An arginine stands out among the leucines and aromatic rings of this binding site, a positive charge on a largely greasy stretch of beta strands. It belongs to the target, an outer membrane protein beta-barrel domain-containing protein from Flavobacteriaceae.

The target sequence is: MKKLLLLSFCFLSFSFINAQGQASVEDGLLSINILTPGLEYEFGLTNSSTLDLRAGTGFAYRKNSFDEGFGVYPIFNVQYRYYYNLEKRLEKGKNINNNSANYIALSGAVQAGKPIIGDLEYNEGYFGAIGPVWGLQRYYGGGFKLDLNLGAGYGFNESGESFFSPLIGLRLGWRLSN

The starting design, a three-helix minibinder of 75 residues, is: DIKDEYKKLIKESVKLLEKVLKKGGNPAAAAAAKRLKTALSEIASSDDDDDDEEEIYRALFRSLLQLIIAIAADD

All structures and binding effects described here are computed, not measured. At the outset, binder helix 1 touches target residues including Phe59, Phe144 and Trp174, helix 2 meets Leu170, and helix 3 crosses Leu148 and Trp134 to end near that arginine, Arg138. Each step alters the current lead, the best design so far, and is judged against it.

The first swap, D75A, brings a large predicted loss. Asp75, the binder's terminal residue, forms salt bridges with target Arg89 and Arg138 and a backbone hydrogen bond to Lys92. With alanine, the binder has no reliable placement, plausibly because a methyl group cannot pair with this basic cluster.

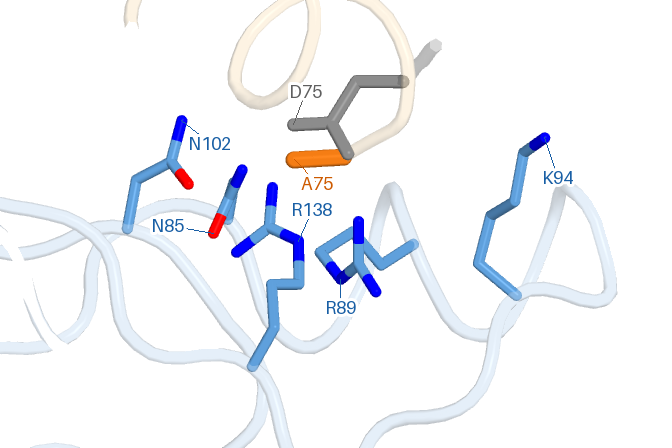
D75A is laid onto the earlier pose near target Arg89 and Arg138, with the old side chain gray, the new one orange and target residues blue. Each close-up shows one of several predicted models, with close polar atoms joined by dashes; a bond that most other predictions lack is treated as absent in the text.

With L67Y, the design ranks far lower. Leu67 on binder helix 3 rests against target Leu148, whereas the tyrosine variant finds no dependable pose. A larger ring with a polar tip probably fits poorly where two leucines meet.

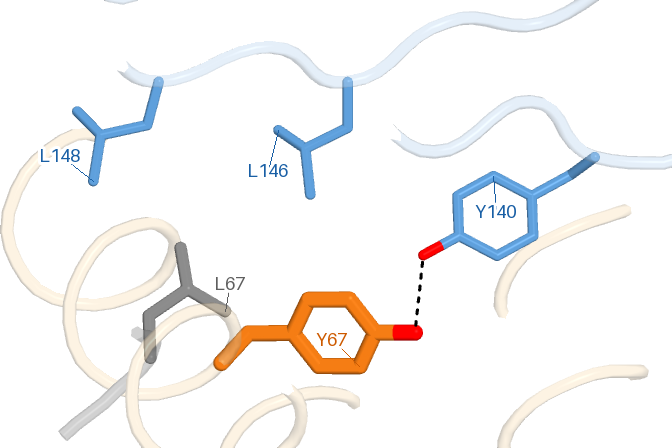
L67Y is shown with target Tyr140, Leu146 and Leu148.

Pairing I68V with D75Y gives a much poorer predicted binder. Ile68 on helix 3 touches target Trp134 and Leu150, and valine has less reach, while tyrosine removes the acidic side chain at the binder's end. The pose becomes uncertain, and either swap could be responsible.

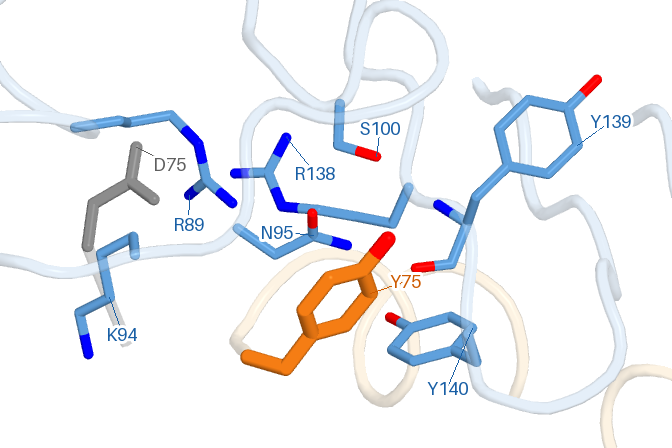
D75Y is overlaid on the earlier pose beside target Arg89, Lys94 and Arg138.

Under I71L and A72F, the modelled interface deteriorates sharply. On helix 3, Ile71 lies against target Leu136 and Arg138, while binder Ala72 has no steady partner. Altered branching or the added ring may disturb the fit, but the variant cannot be placed well enough to tell.

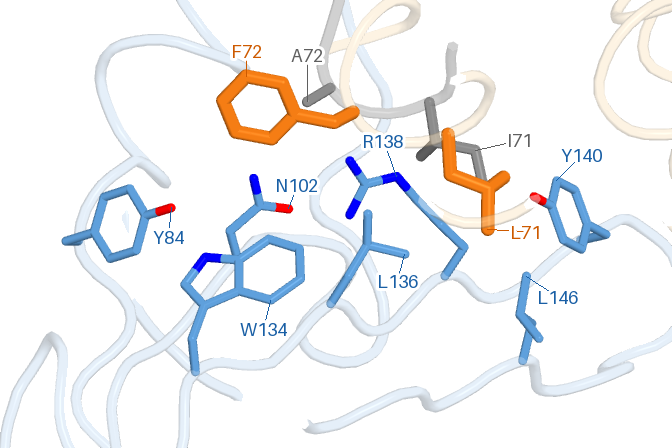
I71L and A72F appear with target Trp134, Leu136 and Arg138.

Y6S is predicted to diminish binding greatly. Tyr6 on helix 1 leans on target Phe59, and the serine variant has no clear binding position. Serine keeps a hydroxyl but discards the ring, which suggests that the ring is the useful part.

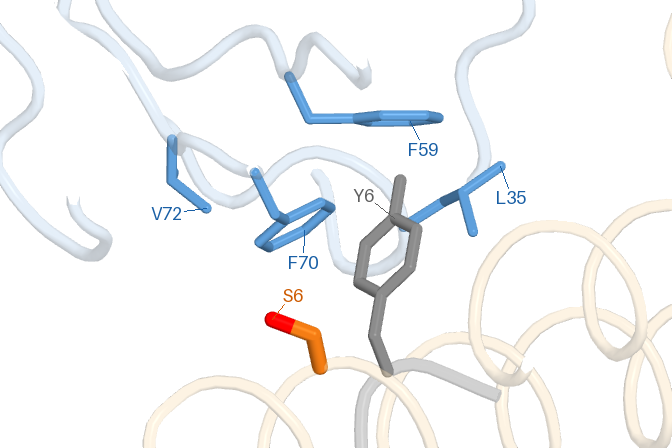
Y6S is drawn among target Leu35, Phe59 and Phe70.

The next step combines V20K and D75K, and ranks far lower. Val20 on helix 1 sits against target Tyr140 and Phe144, where a charge may be costly to bury. Lysine at binder position 75 would also face the arginines that aspartate attracts. No trustworthy pose emerges, and the two effects cannot be separated.

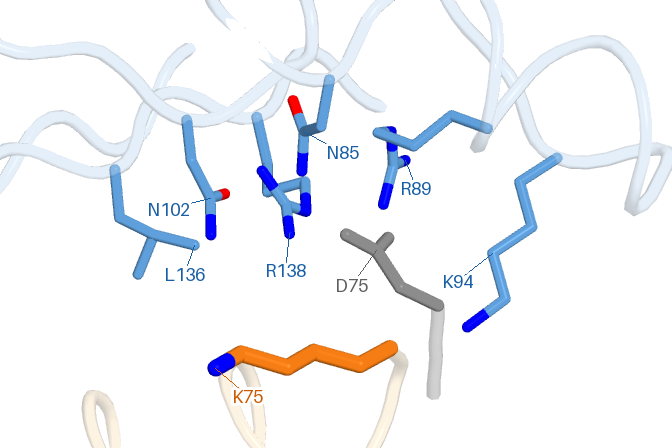
D75K is shown near target Arg89, Lys94 and Arg138.

A large predicted loss follows from I71N. Asparagine offers a polar amide where the binder's isoleucine lays hydrocarbon against target Leu136 and Arg138, and the complex no longer has a convincing arrangement. Even beside an arginine, this position seems to need nonpolar packing.

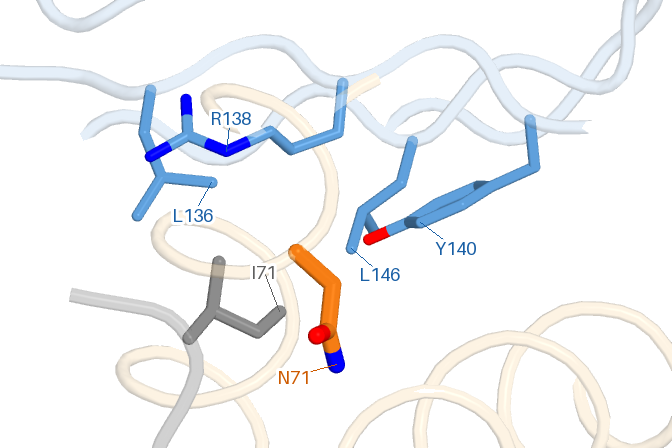
I71N is superimposed on the earlier pose with target Leu136 and Arg138.

L17Y makes a far poorer predicted binder. Leu17 on helix 1 nestles among target Phe144, Leu146 and Leu172. The variant's contacts are unresolved, but tyrosine is probably too bulky or too polar for this hydrophobic patch.

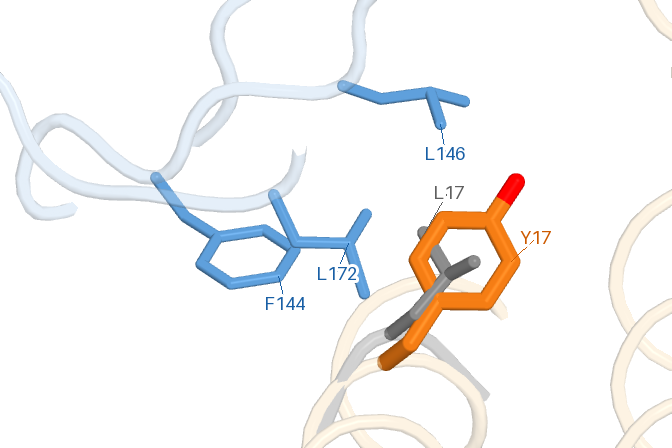
L17Y is laid onto the earlier pose among target Phe144, Leu146 and Leu172.

After D74R, the design ranks lower. Asp74, at the end of helix 3, makes a backbone hydrogen bond to target Lys94, and the arginine variant lacks a settled pose. Arginine could in principle keep a backbone bond, so repulsion from the basic surroundings is a plausible cause.

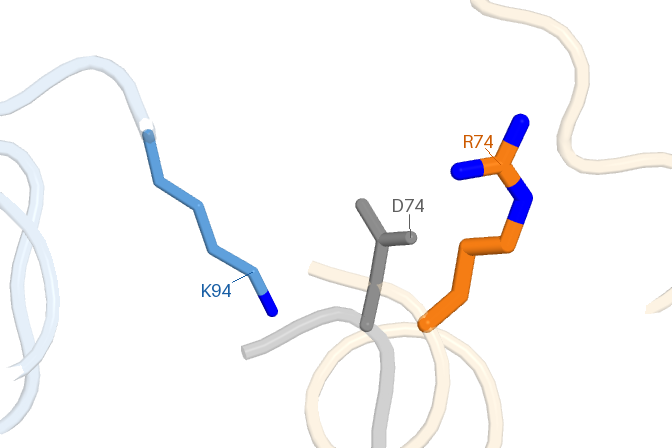
D74R appears beside target Lys94.

Together, K3E and Y6I are predicted to diminish binding. On helix 1, Lys3 has no steady target contact, while Tyr6 meets target Phe59. The variant's placement is doubtful. Losing the ring may again matter, although the accompanying charge reversal prevents a firm conclusion.

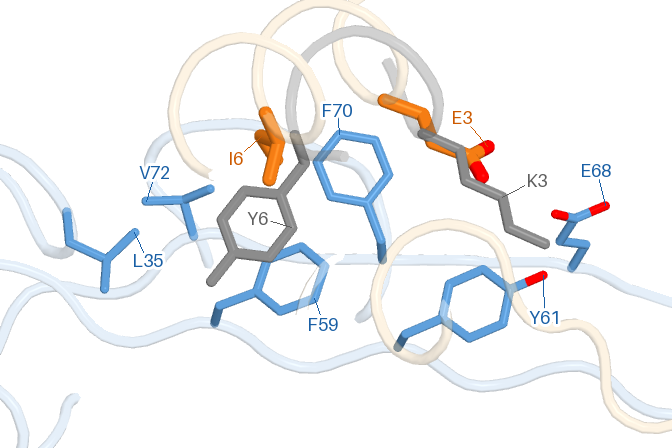
Y6I and K3E are shown with target Phe59, Tyr61 and Phe70.

With I68M, the modelled interface improves greatly. Like isoleucine, Met68 touches target Trp134 and Leu150, but it also reaches Gly135, Leu136, Leu148 and Asn149. Glycine has no side chain and can leave a hollow on a sheet, which the long, flexible methionine probably fills better than a branched residue. Elsewhere, binder Glu53, Ile56 and Leu64 gain contacts with target Arg62, Tyr61 and Leu150, respectively. This variant replaces the starting design as the current lead.

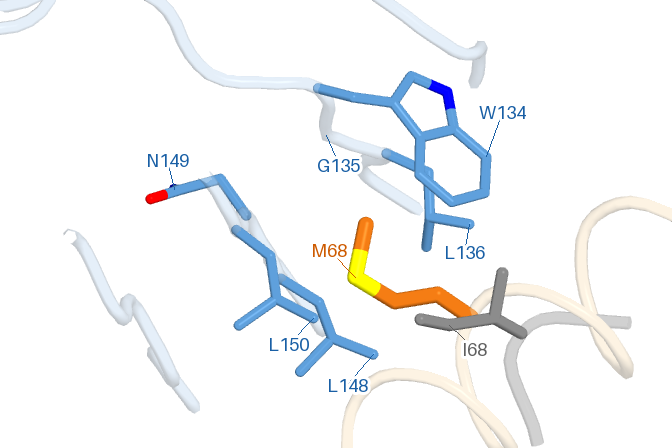
I68M is drawn with target Trp134, Gly135, Leu136, Leu148, Asn149 and Leu150.

F61L with M68R produces a large predicted loss. In the current lead, Phe61 on helix 3 covers target Leu150 and Ile168, and Met68 occupies the patch around target Gly135. Leucine offers less surface, and arginine brings charge to a nonpolar site. Either may explain why no reliable pose remains.

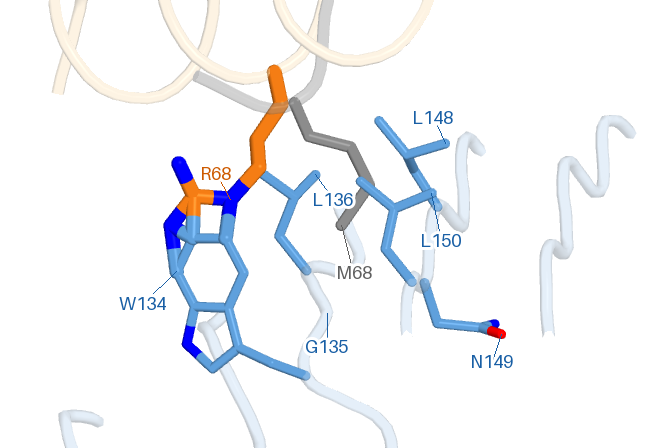
M68R is shown against target Trp134, Gly135, Leu136 and Leu150.

The combination of L16H and L67K ranks far lower. Leu16 on helix 1 contacts target Phe144 and Trp174, and binder Leu67 contacts target Leu148. Both swaps put polar groups in place of hydrocarbon, a likely reason for the ill-defined complex, though their shares are unknown.

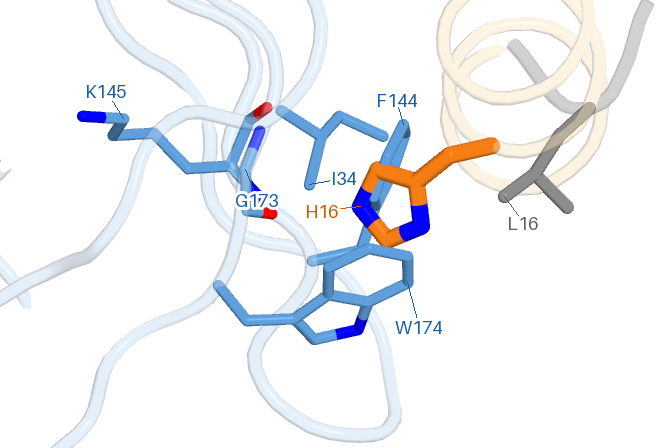
L16H is overlaid on the earlier pose near target Phe144 and Trp174.

Y6F and A72V are together predicted to boost binding. In the lead carrying Met68, Tyr6 hydrogen bonds to the backbone of target Leu35 and touches target Phe70, Val72 and Ile117. Phe6, without the hydroxyl, lies against target Phe59 instead. Nearby, binder Ile2 moves from target Ile117 to Phe70, binder Lys3 moves from target Phe70 to Tyr61, and binder Leu9 takes over from Ile10 against target Leu35. On helix 3, Ala72 by now touches target Trp134, and valine keeps that contact with more nonpolar surface. The gain could arise at either site, and both swaps join I68M in the current lead.

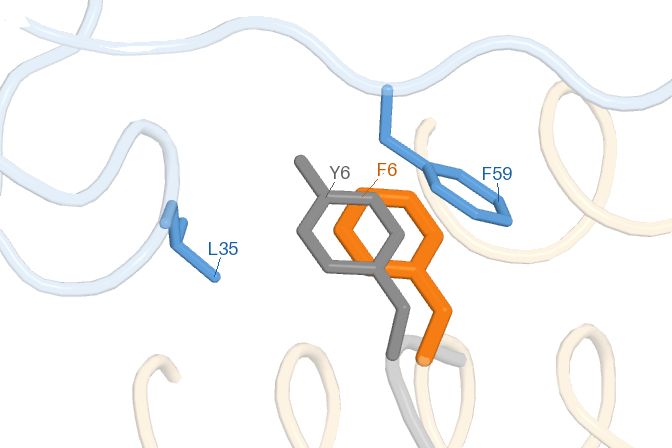
Y6F is shown with target Leu35 and Phe59, the old binder laid onto the new pose.

Adding K3M and L36F yields a much poorer predicted binder. Met3 keeps the lysine's contact with target Tyr61 and adds Phe59. On helix 2, Phe36 meets target Leu170 as leucine does, but binder Leu40 loses its contact with that residue. The ring may crowd out its neighbour, yet these modest changes do not explain so large a drop.

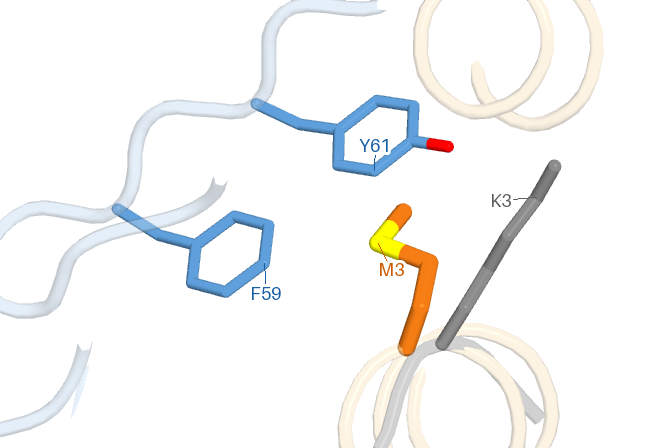
K3M appears with target Phe59 and Tyr61.

When D48L and E53L are introduced, the modelled interface deteriorates severely. Asp48, in a binder loop, forms a salt bridge with target Arg62 and a hydrogen bond between its backbone and that of Lys63. Glu53 on helix 3 has no steady partner in the current lead. The variant cannot be placed with confidence, and removal of the salt bridge is the likelier, though unproven, cause.

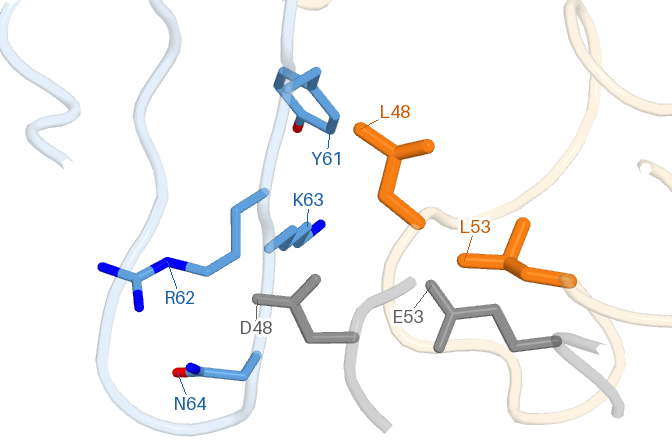
D48L and E53L are laid onto the earlier pose by target Tyr61, Arg62 and Lys63.

I43Y leaves the ranking about the same. Neither side chain at this helix 2 position makes steady contact with the target, which probably explains the indifference. The swap is not carried forward.

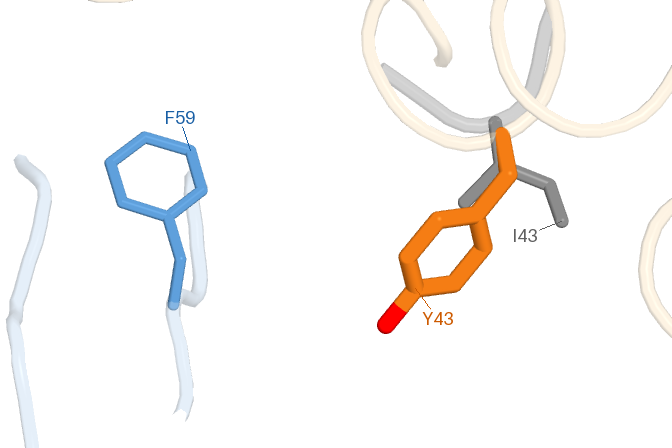
I43Y is shown with target Phe59.

The best design overall carries Y6F, I68M and A72V. It ranks far higher than the start, and its interface is predicted with confidence.

Its sequence is: DIKDEFKKLIKESVKLLEKVLKKGGNPAAAAAAKRLKTALSEIASSDDDDDDEEEIYRALFRSLLQLMIAIVADD

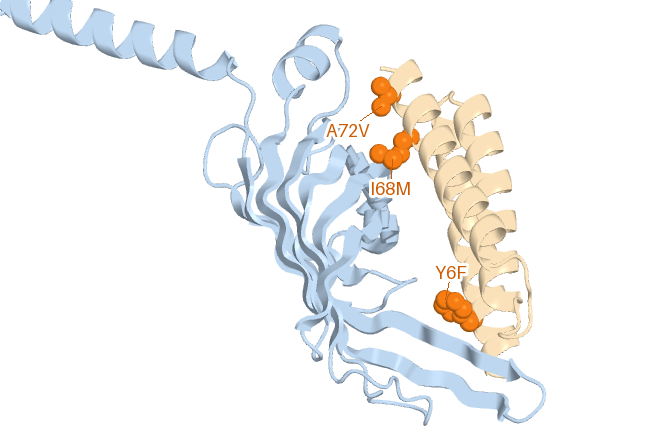
The final complex shows the target in pale blue and the binder in pale orange, with the side chains changed by Y6F, I68M and A72V as orange spheres.

The predictions favor a binder with a broad nonpolar face and acidic residues at its edges. The clearest preference is for flexible, hydrophobic methionine at binder position 68, over target Gly135 and between Trp134 and Leu150. Binder Phe61, Leu67, Ile71 and Val72 extend that face along helix 3. On helix 1, the models favor an aromatic ring at position 6 against target Phe59, and aliphatic side chains at 16, 17 and 20 around target Phe144. Binder Asp75 pairs with target Arg89 and Arg138, and binder Asp48 with target Arg62. The evidence for positions 16, 20, 48, 61 and 72 comes only from paired swaps and is less certain. The predictions argue against polar or charged groups on the nonpolar face, tyrosine in place of binder Leu17 or Leu67, and positive charge at the binder's acidic end.